# Side-chain replacements in a minibinder against a Brassicaceae TIR domain-containing protein

A phenylalanine near the end of the target sequence offered its aromatic ring to both helices of the starting binder. It lay at one end of a largely hydrophobic site with charged and polar residues around the rim. The target was a TIR domain-containing protein from Brassicaceae, possibly a single domain of it, and the binder was a 66-residue minibinder. All structures and binding outcomes here were predicted computationally, and none was measured in an experiment.

Target sequence: MDQEKVLAVKGRAPPQHQVFVSFRGSDVRYNFFSFLKDALIKNGINVVTDEDAPRGKPIDENLLKLIKDSRIAVVIFSENYPESTWCLDELVEIEKQMDLKMLDSCPIFFEVETCHVKLQVARSTFNYNLLQLEHDERKKARQISKKAWEDAEKRFEGWRKALISVASRLGLTYKKGRFDFI

Starting binder: MRRRRSRLSRRRRRRLRQAVRLYKLLFRALLELDFRVGGDPSERERINKRGEEYIKRLERLADRLQ

The predicted pose of the binder on its target:
């Protein structure tokens, strides 16, 4: 009770104005994302990311709470987004909350084609990065057990479903400093 | 039946209004990063109009997700 009053005094309504931002740090952290975060905060939006949870395990109790407390997930798709199991597992959780009607998502296609993220173009860097990640993870799983391999295949199915589902939402492209609504 | 629909409709409408408000704040923030917004007044008007249409599309999509 007292902590909820403290949050209200800080001038934000935690769940109504909270946005979770999913992104690949190597692509956007110190440029587009930092400017985006500043602009969101300036407009009264509470911005949360995986940095507000323990590193190395994006799907844990704390990260799940951050996602569930958010009303919109902004997903910055970029060329190297699918290099990261953290990003893809996080996306799967976002997709699950969308299915439960608990969360809406807004994809931003940062210097990447929508059709690449939807996996409609075999010869895209995006798809190559995903295939390489899946290959590496499959190889590790085979060295552990048949069950680990089966679990990995289900995980990959989840990643692909989440990519297609989120990338099919109404969103924006950002290319050469210009937004376009799709 | 009608009473049950009315309660769900009020909750859904409240959630929709909250989402629309947040999308408006989000788009205002996103458009601050567009290199065109600080220049031509006709370009600013065009971008704002497209943002309004996007919100209308989101409202229609939210209705279909029911």
């Amino acid at each position: 009770m007292d902590q909820e009053k403290v949050l209200a005094v800080k001038g934000r309504a935690p769940p109504q104005h909270q946005v979770f931002v999913s992104f690949r740090g190597s692509d956007v952290r110190y440029n587009f994302f930092s400017f985006l975060k500043d602009a969101l905060i300036k407009n009264g939006i509470n911005v949360v990311t995986d940095e507000d949870a323990p590193r190395g395990k994006p799907i844990d109790e704390n990260l799940l709470k951050l996602i569930k407390d958010s009303r919109i997930a902004v997903v910055i798709f970029s060329e190297n987004y699918p290099e990261s199991t953290w990003c893809l597992d996080e996306l799967v959780e976002i997709e699950k909350q969308m299915d439960l009607k608990m969360l809406d998502s807004c994809p931003i296609f940062f210097e990447v084609e929508t059709c690449h993220v939807k996996l409609q173009v075999a010869r895209s860097t995006f798809n190559y990065n995903l295939l390489q990640l899946e290959h590496d993870e499959r190889k590790k799983a085979r060295q552990i057990s048949k069950k680990a391999w089966e679990d990995a295949e289900k995980r990959f199915e989840g990643w692909r479903k989440a990519l297609i589902s989120v990338a099919s939402r109404l969103g924006l492209t950002y290319k050469k400093g210009r937004f376009d609504f799709i | 039946m009608r009473r049950r629909r009315s309660r769900l409709s009020r909750r859904r409408r409240r959630r929709l209004r909250q989402a629309v408000r947040l999308y408006k704040l989000l788009f205002r923030a996103l458009l601050e990063l567009d290199f065109r917004v600080g220049g031509d007044p006709s370009e600013r008007e065009r971008i704002n109009k497209r943002g309004e249409e996007y919100i209308k599309r989101l409202e229609r999509l939210a209705d279909r997700l029911q």

The binder's first helix laid Leu22, Tyr23, Leu26 and Leu30 across target residues that included Val19, Ile72, Val74, Cys106 and Leu172. Its second helix met the target's Leu170 and that phenylalanine, Phe181. In each round a script made replacements in the best design so far, called the reference, and the variant was compared with it.

## 1. R21S+L65F

R21S+L65F left computed binding about the same, and the starting design remained the reference. Neither binder position, 21 in the first helix or 65 in the second, had a persistent target contact before or after, which probably explained the indifference.

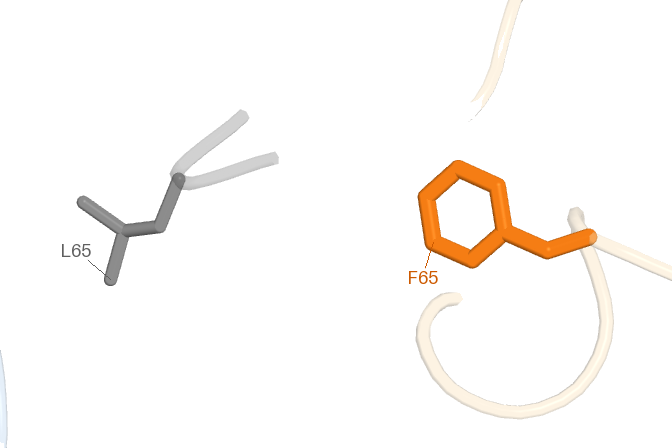
L65F, with the old binder laid onto the new pose, the old side chain gray and the new one orange; target residues, blue in close-ups, are too distant to be drawn here. Each close-up shows one of several predicted models, with close polar atoms joined by dashes; the text counts only contacts that most of the models share.

## 2. Q18R+L22N

Computed binding went down with Q18R+L22N, and the pair was dropped. In the reference's first helix, Gln18 hydrogen-bonded to target Arg71, while Leu22 sat among target His17, Val19, Ile45 and Ile72. The variant could not be placed reliably. An arginine beside Arg71 may have been repelled, and a polar asparagine would have been poorly suited to the hydrophobic patch.

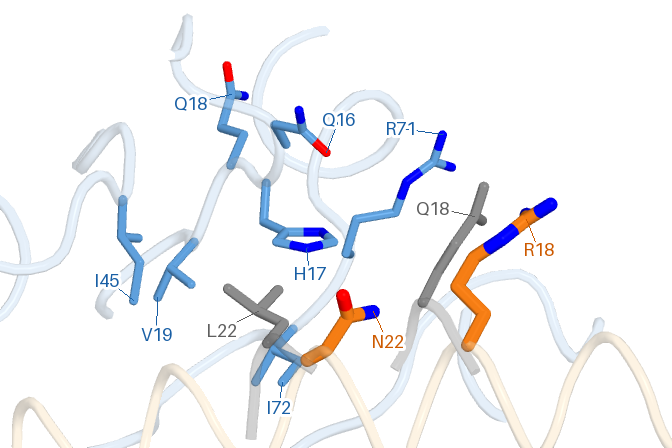
L22N and Q18R with target Gln16, His17, Val19, Ile45, Arg71 and Ile72.

## 3. R15I+I47L

With R15I+I47L, computed binding went up, and the variant became the reference. Binder Arg15, in the first helix, had held a positive charge close to target Arg71. Isoleucine instead rested against target Arg71 and Met102, plausibly exchanging repulsion for nonpolar contact. In the binder's second helix, Ile47 had grazed target Phe181, and leucine grazed Phe179 as well. The contacts pointed more toward position 15, but neither replacement was tested alone.

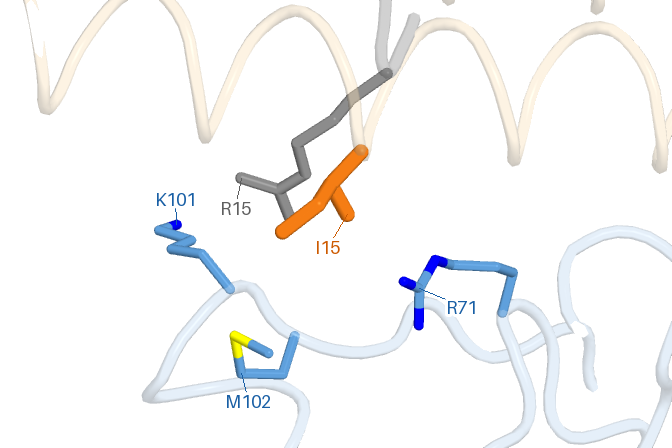
R15I with target Arg71, Lys101 and Met102.

## 4. D34S+R57S

D34S+R57S made no clear difference to computed binding and was not kept. Binder Asp34, late in the first helix, had hydrogen-bonded to the backbone of target Phe179, whereas serine simply lay against that residue. Shortening binder Arg57 removed its contact with target Leu170. Other backbone hydrogen bonds disappeared, but binder Glu43 gained a salt bridge to target Arg178, so gains and losses may have balanced.

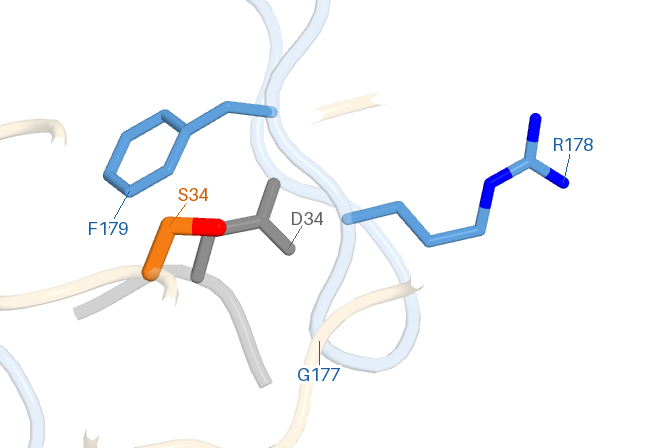
D34S with target Gly177, Arg178 and Phe179.

## 5. L30G+Y54I

L30G+Y54I sent computed binding far down, and the reference stood. Binder Leu30 had contacted target Ile108, Leu172 and Phe179. Binder Tyr54 had lain against target Leu170 and Phe181 and hydrogen-bonded to the Leu170 backbone. No dependable arrangement emerged for the variant. Glycine removed a hydrophobic side chain and may have loosened the helix, while the isoleucine side chain could not form the hydrogen bond.

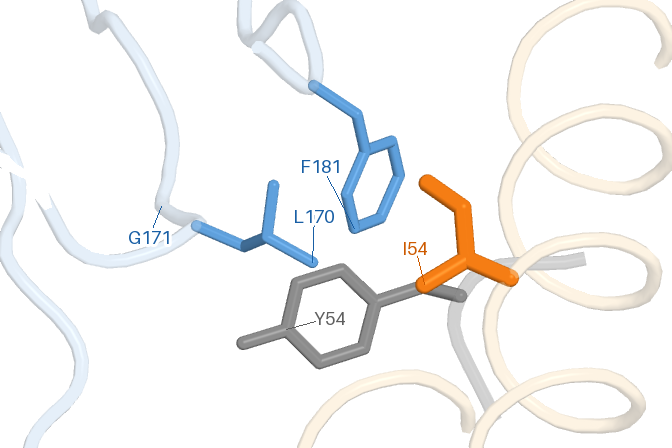
Y54I, with the variant laid onto the earlier design's pose, beside target Leu170, Gly171 and Phe181.

## 6. R11L+R21K

Computed binding fell steeply with R11L+R21K, which was discarded. In the first helix, binder Arg11 had leaned on target Met102, and binder Arg21 had lacked a lasting partner. The variant's position on the target was uncertain. Because position 21 had tolerated serine in round 1, suspicion fell on R11L, although the contacts did not explain so large a loss.

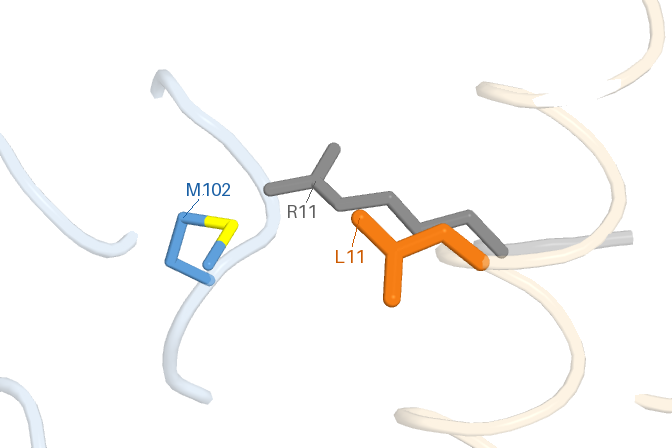
R11L with target Met102.

## 7. Y23L+L30S

After Y23L+L30S, computed binding went down sharply, leaving the reference unchanged. Binder Tyr23 had covered target Ile72, Asp104 and Cys106 while hydrogen-bonding to Asp104 and the Ser105 backbone. Leucine had no hydroxyl for those bonds, and serine at binder position 30 was small and polar where leucine had met target Leu172 and Phe179. Either could have caused the loss, and the variant gave no trustworthy complex to inspect.

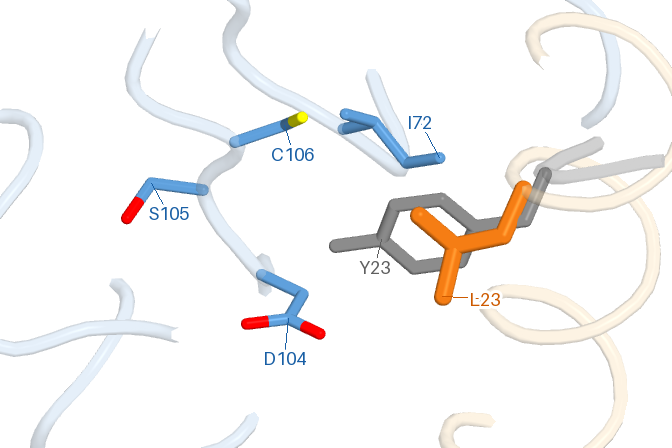
Y23L, with the variant laid onto the earlier design's pose, beside target Ile72, Asp104, Ser105 and Cys106.

## 8. Q18E+L22V+Y23F

Q18E+L22V+Y23F brought a large drop in computed binding and was rejected. The variant had no well-defined placement. Glutamate at binder position 18 might have suited neighboring target Arg71, but any such benefit was outweighed. Valine probably reached less far than binder Leu22 toward target Val19 and Ile72, and phenylalanine kept the ring of binder Tyr23 without its hydrogen-bonding hydroxyl.

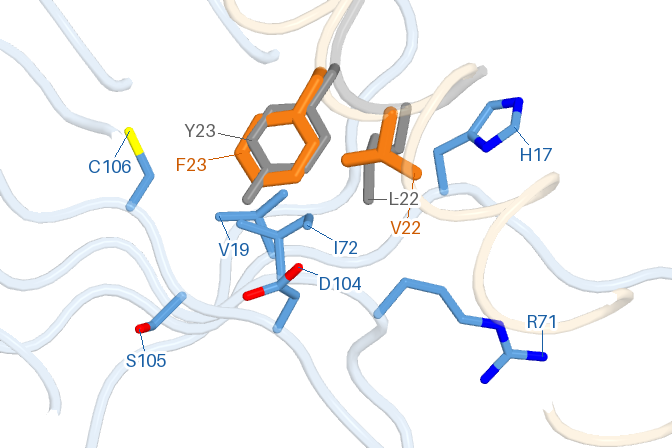
L22V and Y23F with target His17, Val19, Ile72, Asp104, Ser105 and Cys106.

## 9. R11S+L26V

For R11S+L26V, computed binding went far down, and the reference was retained. Binder Leu26 had reached target Ile72, Val74 and Cys106 in the middle of the site. Valine, shorter and less favorable in a helix, may have left a gap, though the variant's contacts could not be established. Binder Arg11, the partner of target Met102, was also lost, as in round 6, so the cause remained ambiguous.

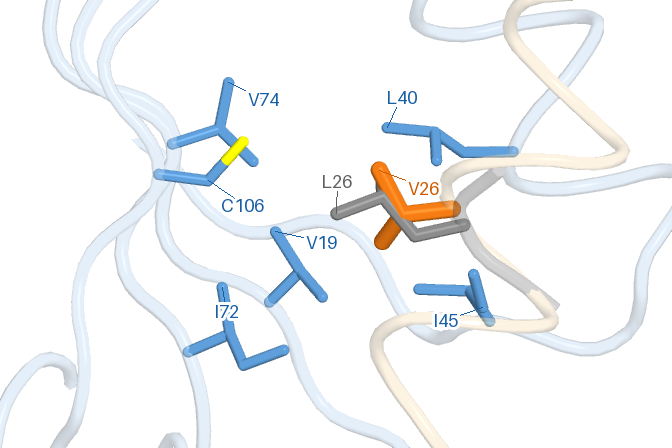
L26V with target Val19, Leu40, Ile45, Ile72, Val74 and Cys106.

## 10. R11E+L22K

R11E+L22K lowered computed binding greatly and was set aside. No credible bound structure resulted. Lysine at binder position 22 would have brought a charge among target Val19, Ile45 and Ile72, where shedding water would be costly. Glutamate reversed the charge at binder position 11, beside target Met102. Large losses had now accompanied hydrophobic, small and acidic residues there, always alongside another replacement.

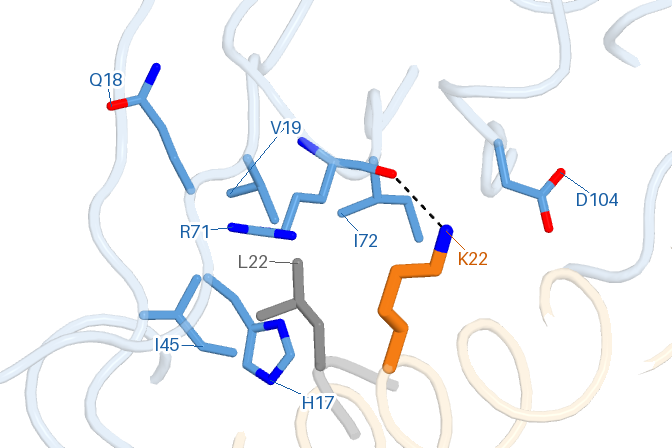
L22K with target His17, Val19, Ile45, Arg71, Ile72 and Asp104.

## 11. L30I+Y54R

Computed binding rose with L30I+Y54R, and both replacements were carried forward. Binder Ile30 stayed against target Leu172 and Phe179, though no longer Ile108. Binder Arg54 kept the tyrosine's contact with target Leu170 and hydrogen-bonded to the backbone of target Ile182 instead of Leu170. Binder Leu47 also settled onto target Phe179, Asp180 and Phe181. Unlike round 5, this pair preserved hydrophobic bulk at 30 and a long hydrogen-bond donor at 54, which may have let the second helix sit more closely.

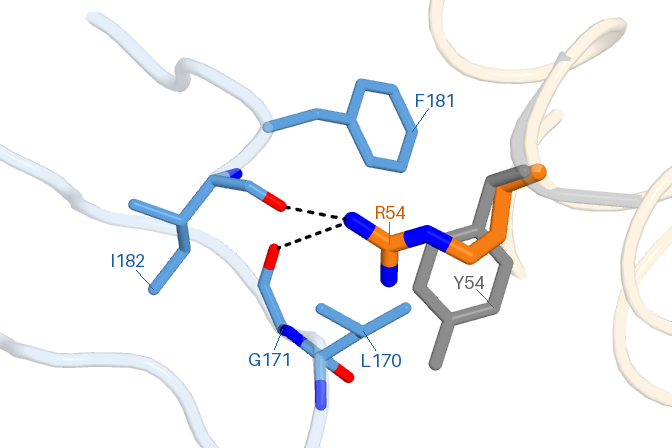
Y54R with target Leu170, Gly171, Phe181 and Ile182.

## 12. L26I+R57A

L26I+R57A took computed binding down and was not adopted. Binder Leu26 had contacted target Val74 and Cys106, but isoleucine met Val19, Leu40 and Ile72 instead. Alanine removed only a glancing contact between binder Arg57 and target Leu170, and serine had been tolerated there in round 4. Side-chain shape at position 26 was therefore the likelier cause, since isoleucine, like valine in round 9, branches next to the backbone.

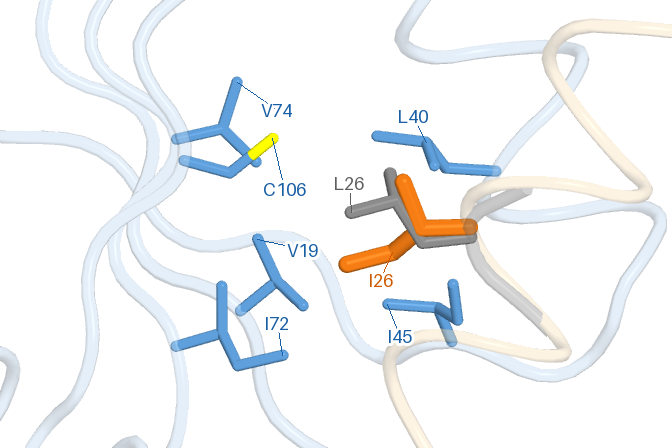
L26I with target Val19, Leu40, Ile45, Ile72, Val74 and Cys106.

## 13. I15L+A29S

With I15L+A29S, computed binding went down, so the reference stayed. Binder Leu15 met target Arg71 and Met102 just as isoleucine had. Binder Ala29, in the first helix, had fitted against target Ala39, Leu40 and Asn43, and serine added hydrogen bonds to Asn43 and the Ala39 backbone. Those bonds may not have repaid the cost of confining a hydroxyl there, although an effect of I15L could not be excluded.

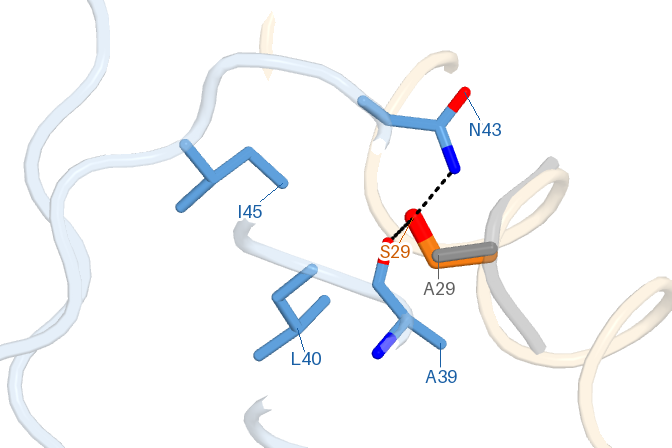
A29S with target Ala39, Leu40, Asn43 and Ile45.

## 14. L22A+Y23F+R54Y

Computed binding dropped a long way with L22A+Y23F+R54Y, and none was kept. The predicted complex was too uncertain to read. R54Y restored a residue that earlier references had accommodated, so the first-helix replacements seemed more responsible. Alanine could hardly span the surface that binder Leu22 had covered, including target Val19, Ile45 and Ile72, and phenylalanine again lacked the hydroxyl for target Asp104 and Ser105.

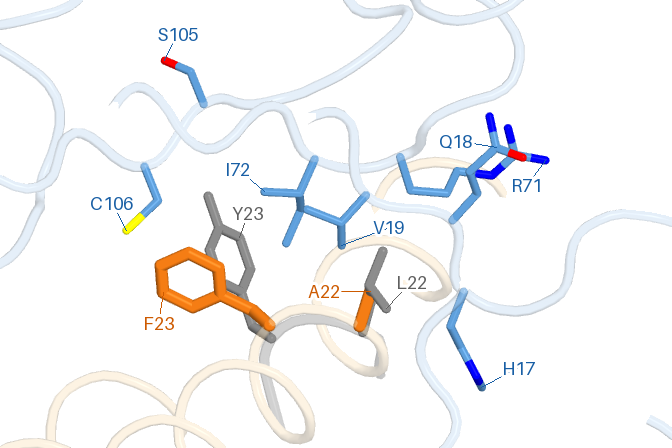
L22A and Y23F with target His17, Val19, Arg71, Ile72, Ser105 and Cys106.

## 15. Y23D+G39W+G51L

Y23D+G39W+G51L drove computed binding far down and was discarded. The variant found no convincing fit. Aspartate removed the ring of binder Tyr23 and would have faced the like charge of target Asp104. Binder Gly39, in the loop, had made no consistent contact, and binder Gly51 had only brushed target Phe181. Bulky residues there might also have strained the turn or crowded the interface.

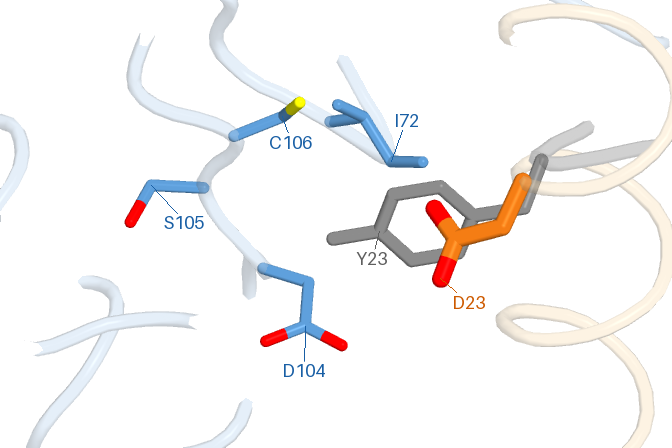
Y23D with target Ile72, Asp104, Ser105 and Cys106.

## 16. R21H+R28I

R21H+R28I reduced computed binding, and the reference was kept. Binder His21 reached target His17, where arginine had held no regular contact. Further along the first helix, binder Arg28 had hydrogen-bonded to target Asn43, which isoleucine only skimmed. Losing that polar interaction at the rim may have outweighed the added contact.

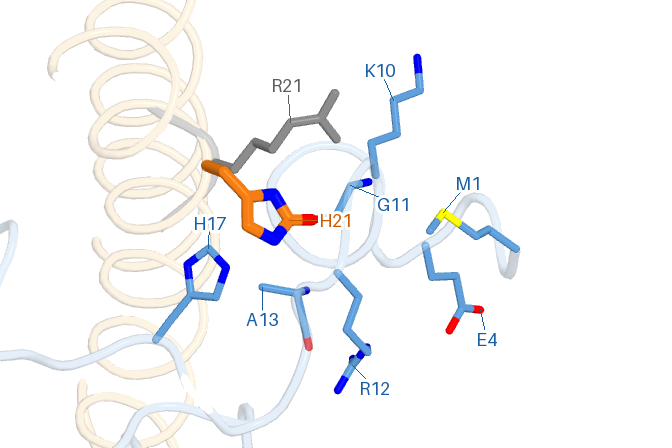
R21H with target Met1, Glu4, Lys10, Gly11, Arg12, Ala13 and His17.

## 17. A19I+A29G+V37Q

Computed binding went up with A19I+A29G+V37Q, which became the reference. All lay in the first helix. Binder Ala19 had scarcely reached target Arg71 and Ile72, whereas isoleucine pressed against Arg71, Leu103 and Asp104. Binder Gln37 hydrogen-bonded to target Tyr174, where valine had only grazed Gly177. Glycine at 29 lightened the contacts with target Ala39, Leu40 and Asn43, but perhaps allowed a closer approach, since binder Leu26 now met Leu40. The separate contributions were not resolved.

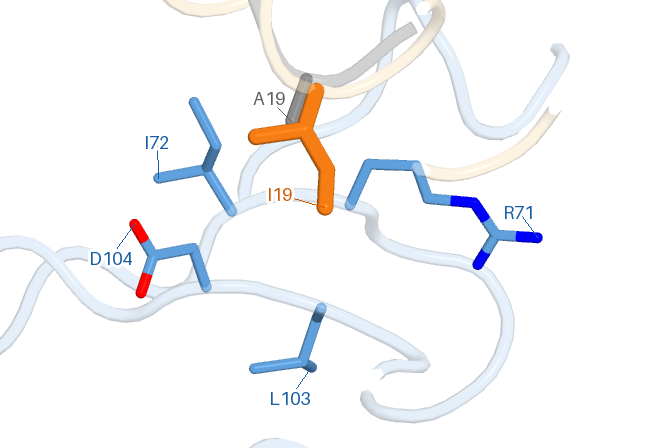
A19I with target Arg71, Ile72, Leu103 and Asp104.

## 18. K49R+L61E

Under K49R+L61E, computed binding held roughly level, and the reference did not change. Neither second-helix position engaged the target steadily before or after, which probably explained why even a new negative charge was tolerated.

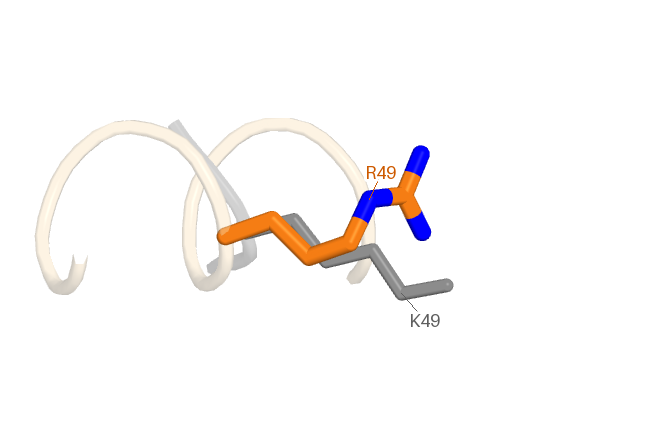
K49R, with no target residue close enough to be drawn.

## The best design and what the target favored

The best design came from round 17 and carried R15I+A19I+A29G+L30I+V37Q+I47L+Y54R. Its computed binding was far above that of the start, and its interface was predicted with confidence.

Final binder: MRRRRSRLSRRRRRILRQIVRLYKLLFRGILELDFRQGGDPSERERLNKRGEERIKRLERLADRLQ

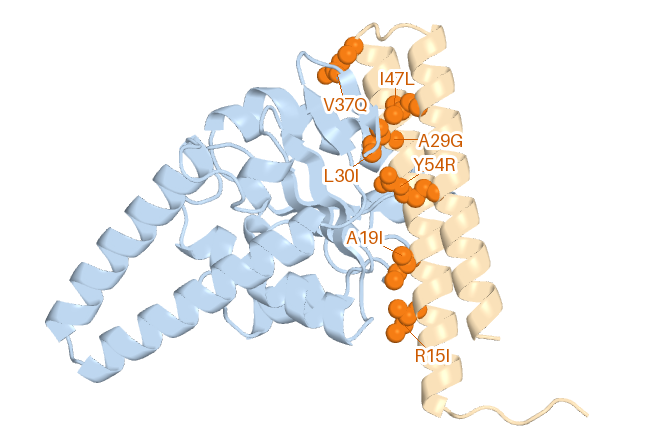
The whole final complex, with the target pale blue, the binder pale orange and side chains that differ from the start as orange spheres.

The predictions favored a helix with a closely fitted hydrophobic face, although each positional preference was inferred from combined replacements. Its core was binder Leu22 and Leu26 over target Val19, Ile72, Val74 and Cys106, with isoleucine or leucine at 30 against target Leu172 and Phe179. Binder Tyr23 supplied both a ring and hydrogen bonds to target Asp104 and Ser105.

Around that core, they favored isoleucines at binder positions 15 and 19 beside target Arg71, glycine or alanine at 29, glutamine at 37, and retention of Arg11 and Arg28. On the second helix, the preferred design set Leu47 against target Phe179 and Phe181, with a long side chain at 54 donating hydrogen bonds to the target backbone.

Computed binding went down in variants with short, polar or charged residues at binder position 22, no tyrosine at 23, valine or isoleucine at 26, serine at 29, very small residues at 30, or isoleucine at 54. On these predictions, those were the choices to avoid.